Scientist: The target is a putative ArsR family transcriptional regulator from Gammaproteobacteria, and the binder is a 90-residue minibinder.
Target sequence: MTDCQVKKCQAPTISVEDEKQEQELASLAKAISHPARIRILKVLLELELKGGCLNGVLVGQLGLAQSTVSEHLRILREAGLVRSEPQPPKVCYRIEMPAMKRIQHLLDSLF
Starting binder, the first template: GVDAAIASARRRWERRLRRFRSRLSPAEIRELDSSFRSQIDSLERRAGRREREARRRGASREELERLESVADVEAILIMFEGALALLAAA

Predicted starting complex, target first:
């Protein structure tokens, strides 16, 4: 690829499956690429060590505005990296461990 | 256990670095490899300590599996950051 002369270069054929994996990885990377979202993921991993989840009280301890954290959690949830669980009268958030392992698979498949 | 997750991450990184080696200068390779190794060595120490302490407490199989799963994901994040850095440099 790096030795290819542009004028005479023929791009490799891209399969439908490769295109899907590229889109999936790009979406996951976009969702993770923010300092606050990285912090939230790290906190979720720390809580996972104890079998716990991120609730409203713990959100208040992150040093971020609550509305900001809610938006970041939404972004992570829509990307499939985080899920909510009922903890009446509230909800609690956990990292989606299989989705994180999916990132590793995509990296290995595409690179 | 935790040792296996860390070893797997090191092997995956080495393989990926080999695939990028022709696209990067020796100095860039050394810098990126040093950054990865610093992070993975730190994780190995922290995760190893967590696992040894849990075993001393008589932790359940479920807790030990949870510690391994968390370490595996922590390693994946280090690998992901490393992969992005390789792509940006290439």
């Amino acid at each position: 690829m790096t030795d290819c002369q542009v004028k005479k270069c023929q791009a490799p054929t891209i399969s439908v499956e490769d295109e899907k994996q590229e889109q999936e990885l790009a979406s996951l990377a976009k969702a993770i690429s923010h300092p606050a979202r990285i912090r939230i993921l790290k906190v979720l991993l720390e809580l996972e060590l104890k079998g716990g989840c991120l609730n409203g009280v713990l959100v208040g301890q992150l040093g971020l505005a609550q509305s900001t954290v809610s938006e970041h959690l939404r972004i992570l949830r829509e990307a499939g990296l985080v899920r909510s669980e009922p903890q009446p009268p509230k909800v609690c958030y956990r990292i989606e461990m299989p989705a994180m392992k999916r990132i590793q698979h995509l990296l290995d498949s595409l690179f | 256990g935790v040792d296996a997750a860390i070893a797997s991450a090191r092997r995956r990184w080495e393989r990926r670095l080999r695939r990028f080696r022709s696209r990067l200068s020796p100095a860039e390779i050394r810098e990126l490899d040093s950054s990865f190794r610093s992070q993975i060595d730190s994780l190995e120490r922290r995760a190893g300590r967590r696992e040894r302490e849990a075993r001393r407490r008589g932790a359940s199989r479920e807790e030990l599996e949870r510690l391994e799963s968390v370490a595996d994901v922590e390693a994946i994040l280090i690998m992901f950051e490393g992969a992005l850095a390789l792509l940006a440099a290439a």
Where on the target does the binder sit?

Colleague: On a mostly helical surface. One part is the target helix holding M97, M100, K101, I103, Q104, L107 and D108, with F111 in the loop after it. The rest comes from two other helices, around target L25, A29 and I32 and around target L45, E48 and L49. So the site is a greasy groove with charged residues at its edges.

Binder helix 1 lies near the target's D108 and F111, using R12, R16, R19 and F20. Binder helix 3 fills the groove with V70, V73, I76, L77 and F80, while its R66 reaches target E48. Helix 2 adds mainly R50, against target L49. All of this is computed: a structure prediction model supplies the poses, and its interface score, not a lab assay, decides whether a mutation counts as better or worse.

Scientist: The first step is S35→Q, on binder helix 2. What does a longer polar side chain do there?

Colleague: Predicted affinity stays about the same, so the template is kept. Neither S35 nor Q35 has a steady contact with the target. The likely reason is simply that this position faces away from the interface.

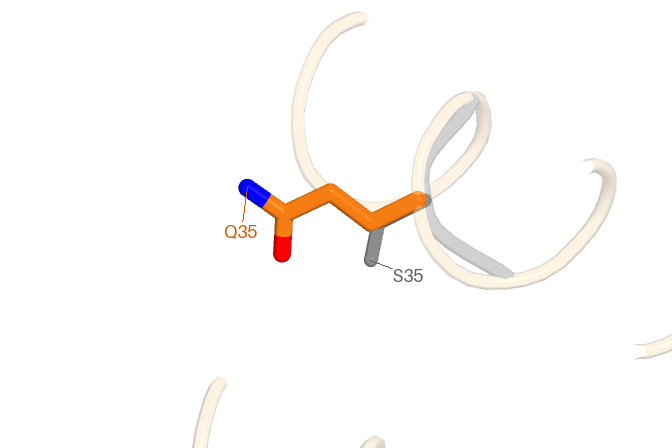
Close-up of S35→Q on the binder, with the old side chain in gray and the new one in orange; no target residue is close enough to be drawn in blue. In every panel, a dashed line is a polar contact in that particular model; the text follows the consensus of the predictions, so the two can differ.

Scientist: Next, two mutations together: R12→I on helix 1 and L67→H on helix 3. R12 pairs with target D108 and lies against target Q104, while L67 sits at the margin near target L49. What happens?

Colleague: Predicted affinity decreases sharply, and the template stays. The model no longer places the binder confidently, so there are no new contacts to interpret. R12→I removes a positive charge that faces an acidic residue, and L67→H puts a polar ring where a greasy side chain was. Either could plausibly hurt, but this step can't separate them.

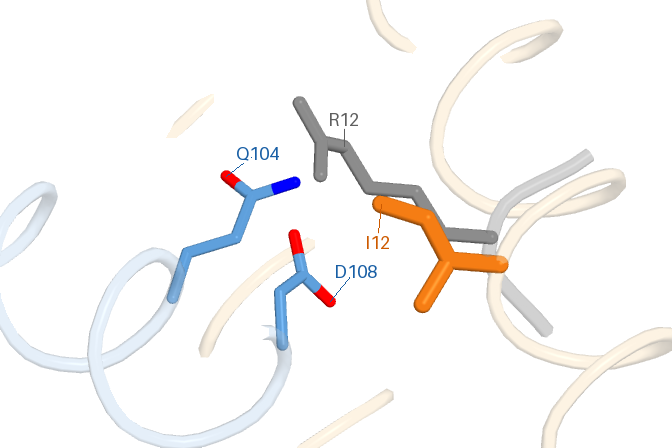
Close-up of R12→I on the binder, with target residues Q104 and D108.

Scientist: Now R16→Y on helix 1 with I76→V on helix 3. R16 forms a salt bridge with target D108; I76 touches target M100, K101, I103 and Q104. How does the pair do?

Colleague: Predicted affinity increases, and the double mutant becomes the template. Y16 gives up the salt bridge but hydrogen-bonds to target D108 and rests against target L107 and F111. V76, one carbon smaller, keeps only I103 and Q104. Nearby, binder M79, A83 and L84 pick up contacts with target Q104, F111 and A29 respectively. Tyrosine plausibly suits a spot where an acid sits beside greasy residues, but the two mutations came together, so the gain can't be assigned to either.

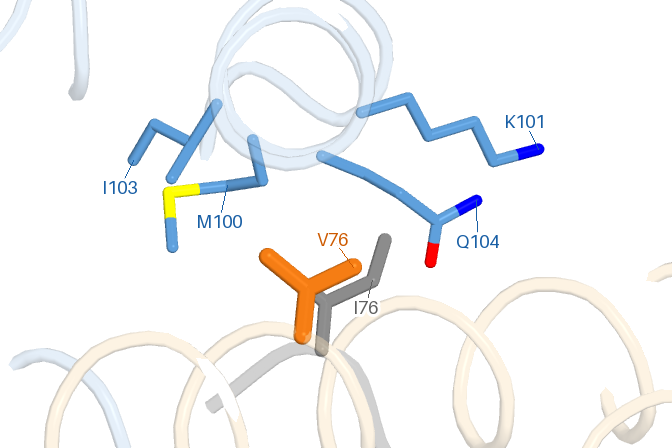
Close-up of I76→V on the binder, with target residues M100, K101, I103 and Q104.

Scientist: R15→H is next, one position before the new Y16. In this template, R15 forms a salt bridge with target D108. Can histidine stand in?

Colleague: Predicted affinity decreases, so R15 stays. H15 loses the salt bridge and instead hydrogen-bonds to the backbone of target F111, while Y16 loses its contact with target L107. Histidine is shorter than arginine and mostly uncharged at neutral pH, so it is probably a weaker partner for an acid.

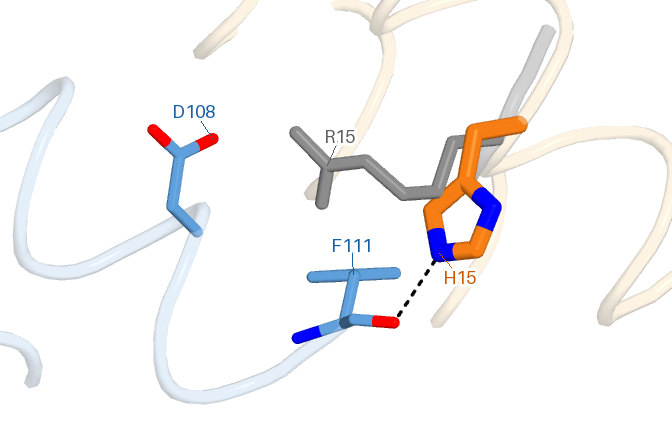
Close-up of R15→H on the binder, with target residues D108 and F111.

Scientist: Then V76→T on helix 3. It trades a methyl group for a hydroxyl at nearly the same size, beside target I103 and Q104. Which way does it go?

Colleague: Neither, really: predicted affinity is about level, and V76 remains in the template. T76 still touches I103 and Q104, reaches target M100, and adds a hydrogen bond to Q104. Binder D72 also gains a hydrogen bond to Q104, while M79 lets go of it. The new polar contacts perhaps only offset what is lost in greasy packing and in the cost of burying a hydroxyl.

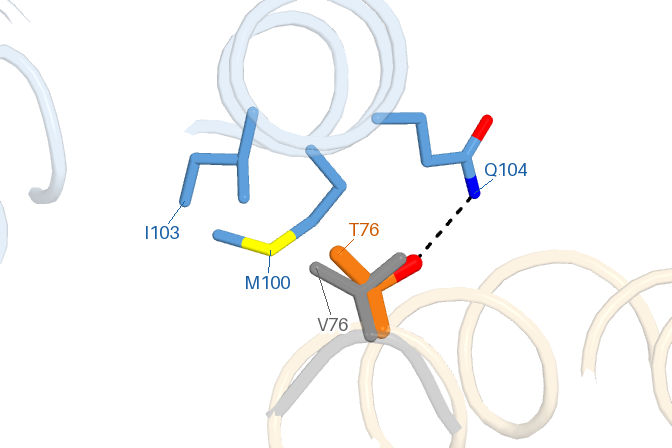
Close-up of V76→T on the binder, with target residues M100, I103 and Q104.

Scientist: L84→V shortens a greasy side chain further along helix 3, where L84 meets target A29. What is the effect?

Colleague: There is no clear change in predicted affinity, and the template keeps L84. V84 has no steady contact with the target, so the touch on A29 is gone. That contact probably contributes little by itself.

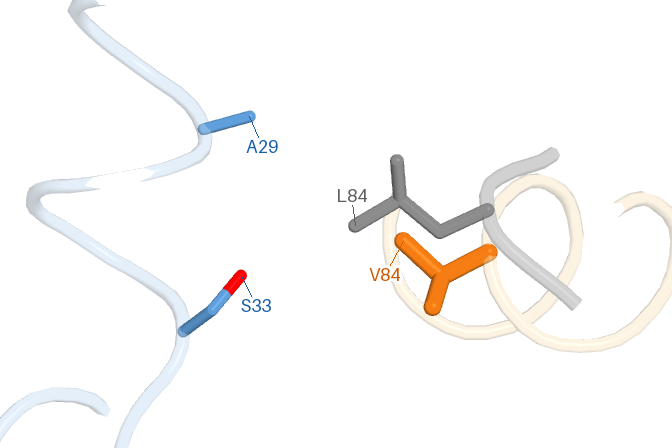
Close-up of L84→V on the binder, with target residues A29 and S33.

Scientist: This step returns to position 67 with one mutation, L67→R. Leucine has only a marginal contact with target L49. Can a long, charged side chain work there?

Colleague: Predicted affinity falls steeply, and L67 stays. The model loses its confident placement of the binder altogether. L67 does little to the target directly, so contacts don't explain the size of the drop. One possibility is that this leucine helps hold the binder's own helices together, where a charge would be unwelcome.

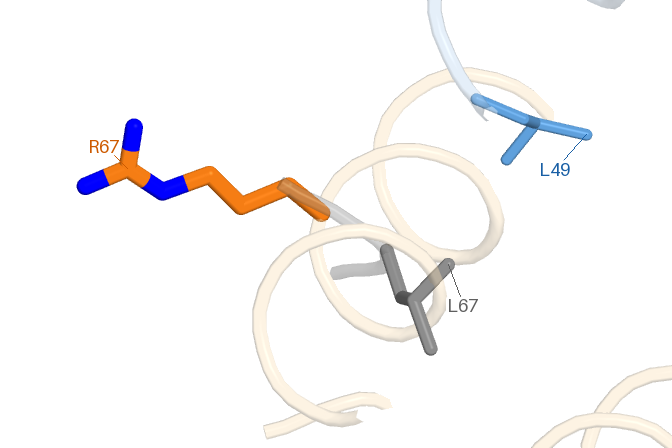
Close-up of L67→R, with the variant laid onto the earlier design's pose and target residue L49 shown.

Scientist: V70→M comes next, in the middle of helix 3. V70 nestles among target L45, E48 and L49. Does a longer, flexible greasy side chain do better?

Colleague: Predicted affinity drops a long way, so V70 is retained. M70 still touches L45 and L49 but not E48, and binder R66 loses its hydrogen bond to the E48 backbone. L77 and E81 do gain contacts, with target L41 and I38, which suggests that the helix has shifted. The spot may be too tight for a side chain longer than valine.

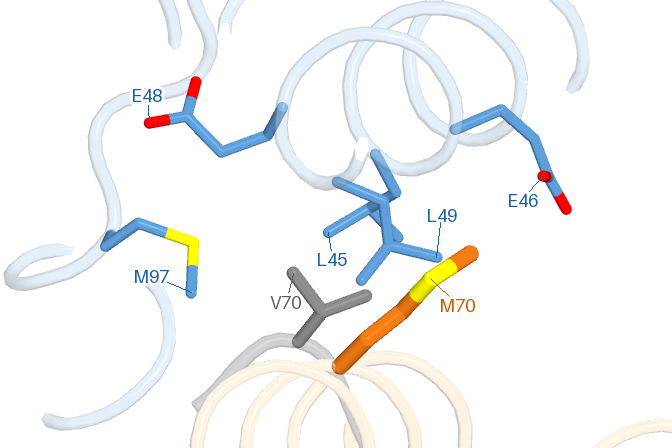
Close-up of V70→M on the binder, with target residues L45, E46, E48, L49 and M97.

Scientist: The same position again, with V70→Y: an aromatic ring plus a hydroxyl near the target's E48. Does that change the picture?

Colleague: It is still a decrease in predicted affinity, though a smaller one, and the template is unchanged. Y70 hydrogen-bonds to target E48 and touches L49 and M97, but no longer L45. R66 again loses its hydrogen bond to the E48 backbone, and binder R12 and M79 each drop a contact at the far end of the site. As with methionine, the extra bulk seems to cost more than the new contacts return.

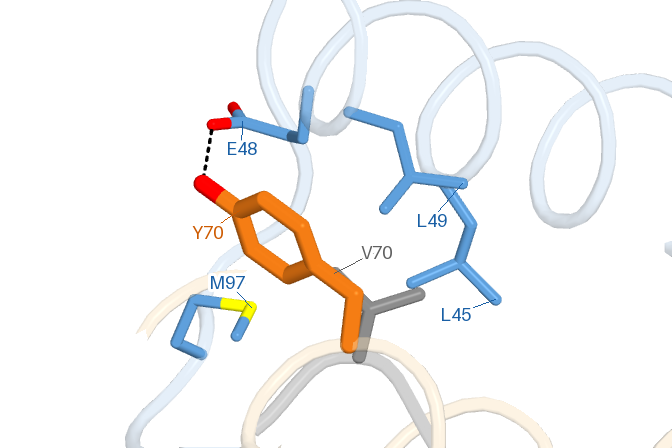
Close-up of V70→Y on the binder, with target residues L45, E48, L49 and M97.

Scientist: Back to helix 1 for R12→D, which reverses the charge beside target D108. What follows?

Colleague: Predicted affinity decreases, and R12 stays. D12 finds a hydrogen bond to target Q104, but it now sits near D108 with the same negative charge, and the salt bridge is gone. Repulsion between two acids is the likely reason.

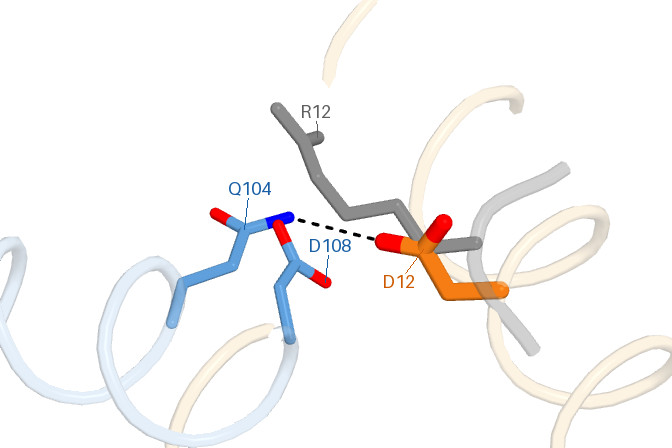
Close-up of R12→D on the binder, with target residues Q104 and D108.

Scientist: L87→Y, near the end of helix 3, swaps a greasy side chain for an aromatic one against target F111. Two rings together: better or worse?

Colleague: Worse: predicted affinity decreases, so leucine remains. Y87 still touches F111, yet R12 loses its packing against target D108, and R66 its hydrogen bond to the E48 backbone. The larger ring may nudge the whole binder slightly, though the contacts don't prove it.

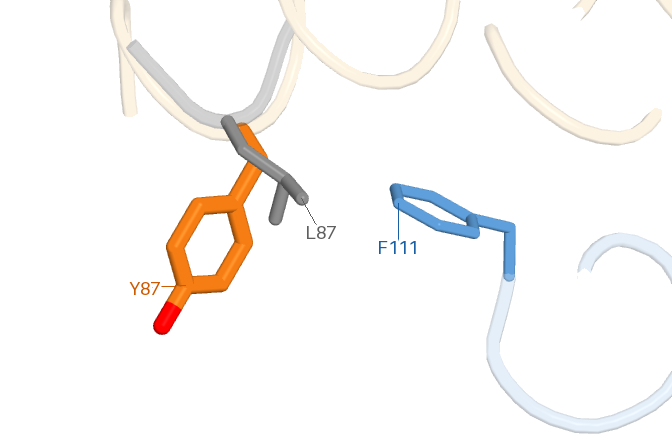
Close-up of L87→Y on the binder, with target residue F111.

Scientist: Two arginines change at once here: R12→Q, next to target D108, and R66→H, next to target E48. Both replacements can still hydrogen-bond. Is that enough?

Colleague: It isn't. Predicted affinity decreases strongly, and the template holds. Q12 hydrogen-bonds to D108 and H66 to E48, but the salt bridge at D108 is lost, as are R66's hydrogen bonds to the backbone of target E48 and L49. Y16 and F20 also come away from target F111. A new salt bridge from binder D72 to target K101 doesn't make up for it. Losing positive charge near two acids is a fair explanation, but the step doesn't show which arginine matters more.

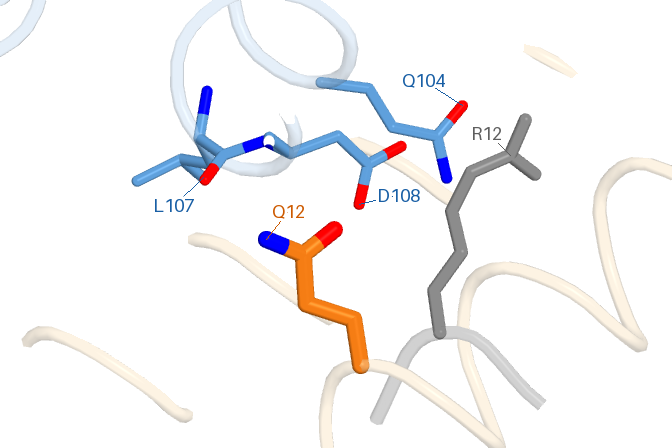
Close-up of R12→Q on the binder, with target residues Q104, L107 and D108.

Scientist: Another pair: R50→V on helix 2, which lies against target L49, and R66→I on helix 3. Both arginines become greasy. What then?

Colleague: Predicted affinity plunges, and both arginines stay. The model has no trusted pose for this variant. Isoleucine can't make the backbone hydrogen bonds that R66's side chain makes, which may be part of the trouble, but R50 changed too and the blame can't be divided.

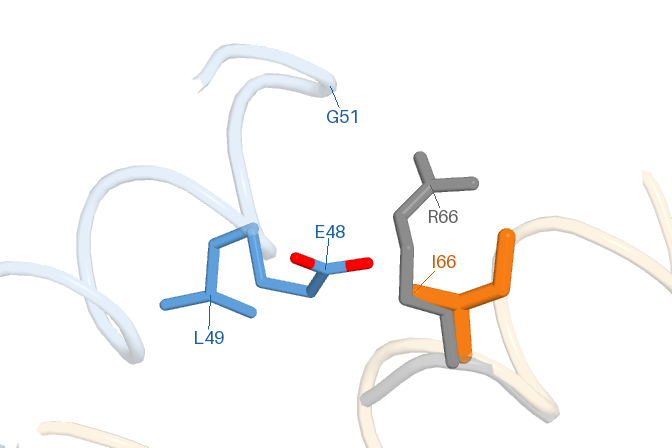
Close-up of R66→I on the binder, with target residues E48, L49 and G51.

Scientist: A83→V adds a little greasy bulk on helix 3, facing target F111. How does it fare?

Colleague: Predicted affinity increases, and V83 joins the template. It keeps the contact with F111 and adds one with target L107, while M79 loses its touch on Q104. The small alanine probably left some room beside these two greasy residues.

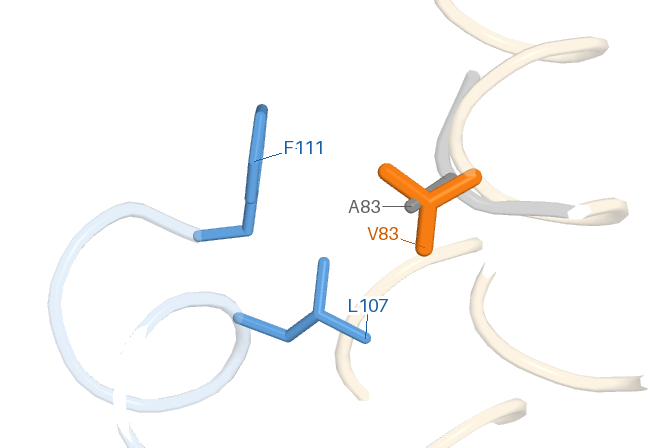
Close-up of A83→V on the binder, with target residues L107 and F111.

Scientist: F80→I now, in the groove. F80 touches target L25, L28, A29, I32, I103 and L107. Can a smaller, branched side chain replace the ring?

Colleague: Predicted affinity decreases, so F80 stays for now. I80 keeps only I103, and L84 loses target A29 as well. Much of the greasy contact in this part of the groove disappears.

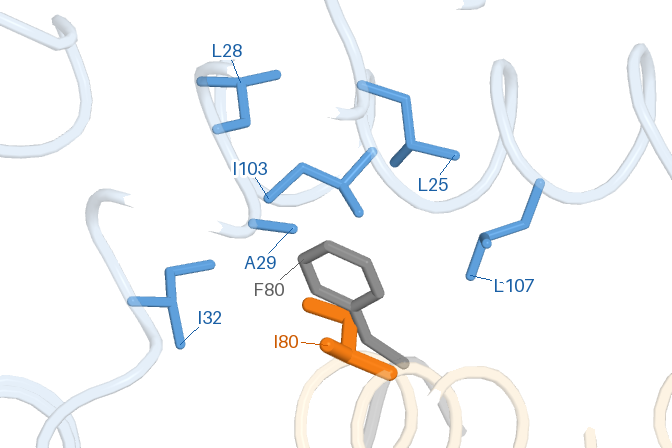
Close-up of F80→I on the binder, with target residues L25, L28, A29, I32, I103 and L107.

Scientist: And F80→L, the same size as isoleucine but branched further out?

Colleague: Predicted affinity increases, and L80 enters the template. L80 touches only A29 and I103, fewer residues than F80 did, but M79 gains target L107. Leucine's shape may suit the groove better than isoleucine's, since it keeps A29. Even so, the contacts don't fully explain why it beats phenylalanine.

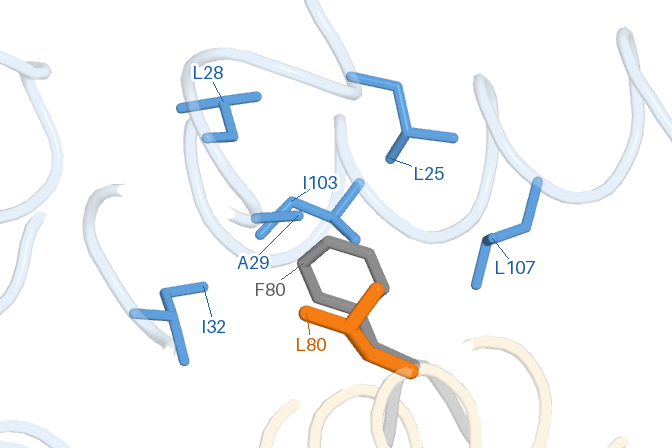
Close-up of F80→L on the binder, with target residues L25, L28, A29, I32, I103 and L107.

Scientist: Where does that leave the design?

Colleague: This template is the overall best, with R16→Y, I76→V, A83→V and F80→L. Its predicted affinity is far above the start's, and its modelled pose is confident.
Final binder: GVDAAIASARRRWERYLRRFRSRLSPAEIRELDSSFRSQIDSLERRAGRREREARRRGASREELERLESVADVEAVLIMLEGVLALLAAA

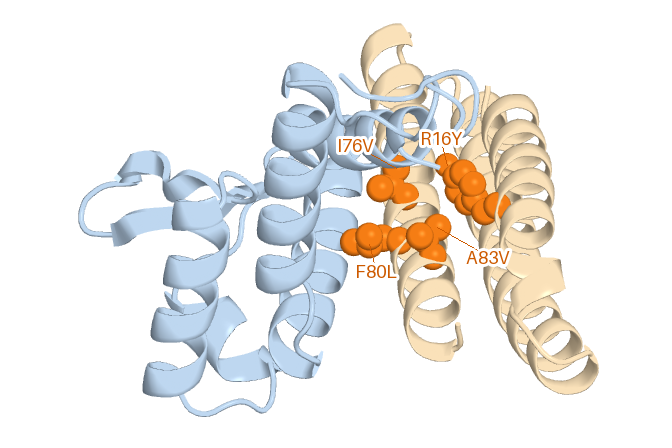
The whole final complex, with the target in pale blue, the binder in pale orange, and the side chains that differ from the start as orange spheres.

Scientist: So what does this target want from a binder?

Colleague: The predictions favor positive charge facing target D108. R12 and R15 both pair with it in the final model, and R12→D and R15→H each cost predicted affinity alone. Y16 fits between D108 and the greasy L107 and F111, though its benefit was only seen together with I76→V.

Along helix 3, they favor greasy side chains of fitted size: valine at 70, where both larger residues lose; valine at 83, over L107 and F111; leucine at 80, rather than isoleucine or phenylalanine; and leucine at 87, rather than tyrosine. Position 76 accepts valine or threonine about equally. Near target E48, keeping R66 looks wise, although it was only ever changed alongside another arginine.

What to avoid is an acid near D108, extra bulk at 70, and a charge at 67, even though L67 hardly meets the target. Positions 35 and 84 look tolerant of the one change tried at each. A new hydrogen bond is no guarantee either: several variants gain one and still lose predicted affinity.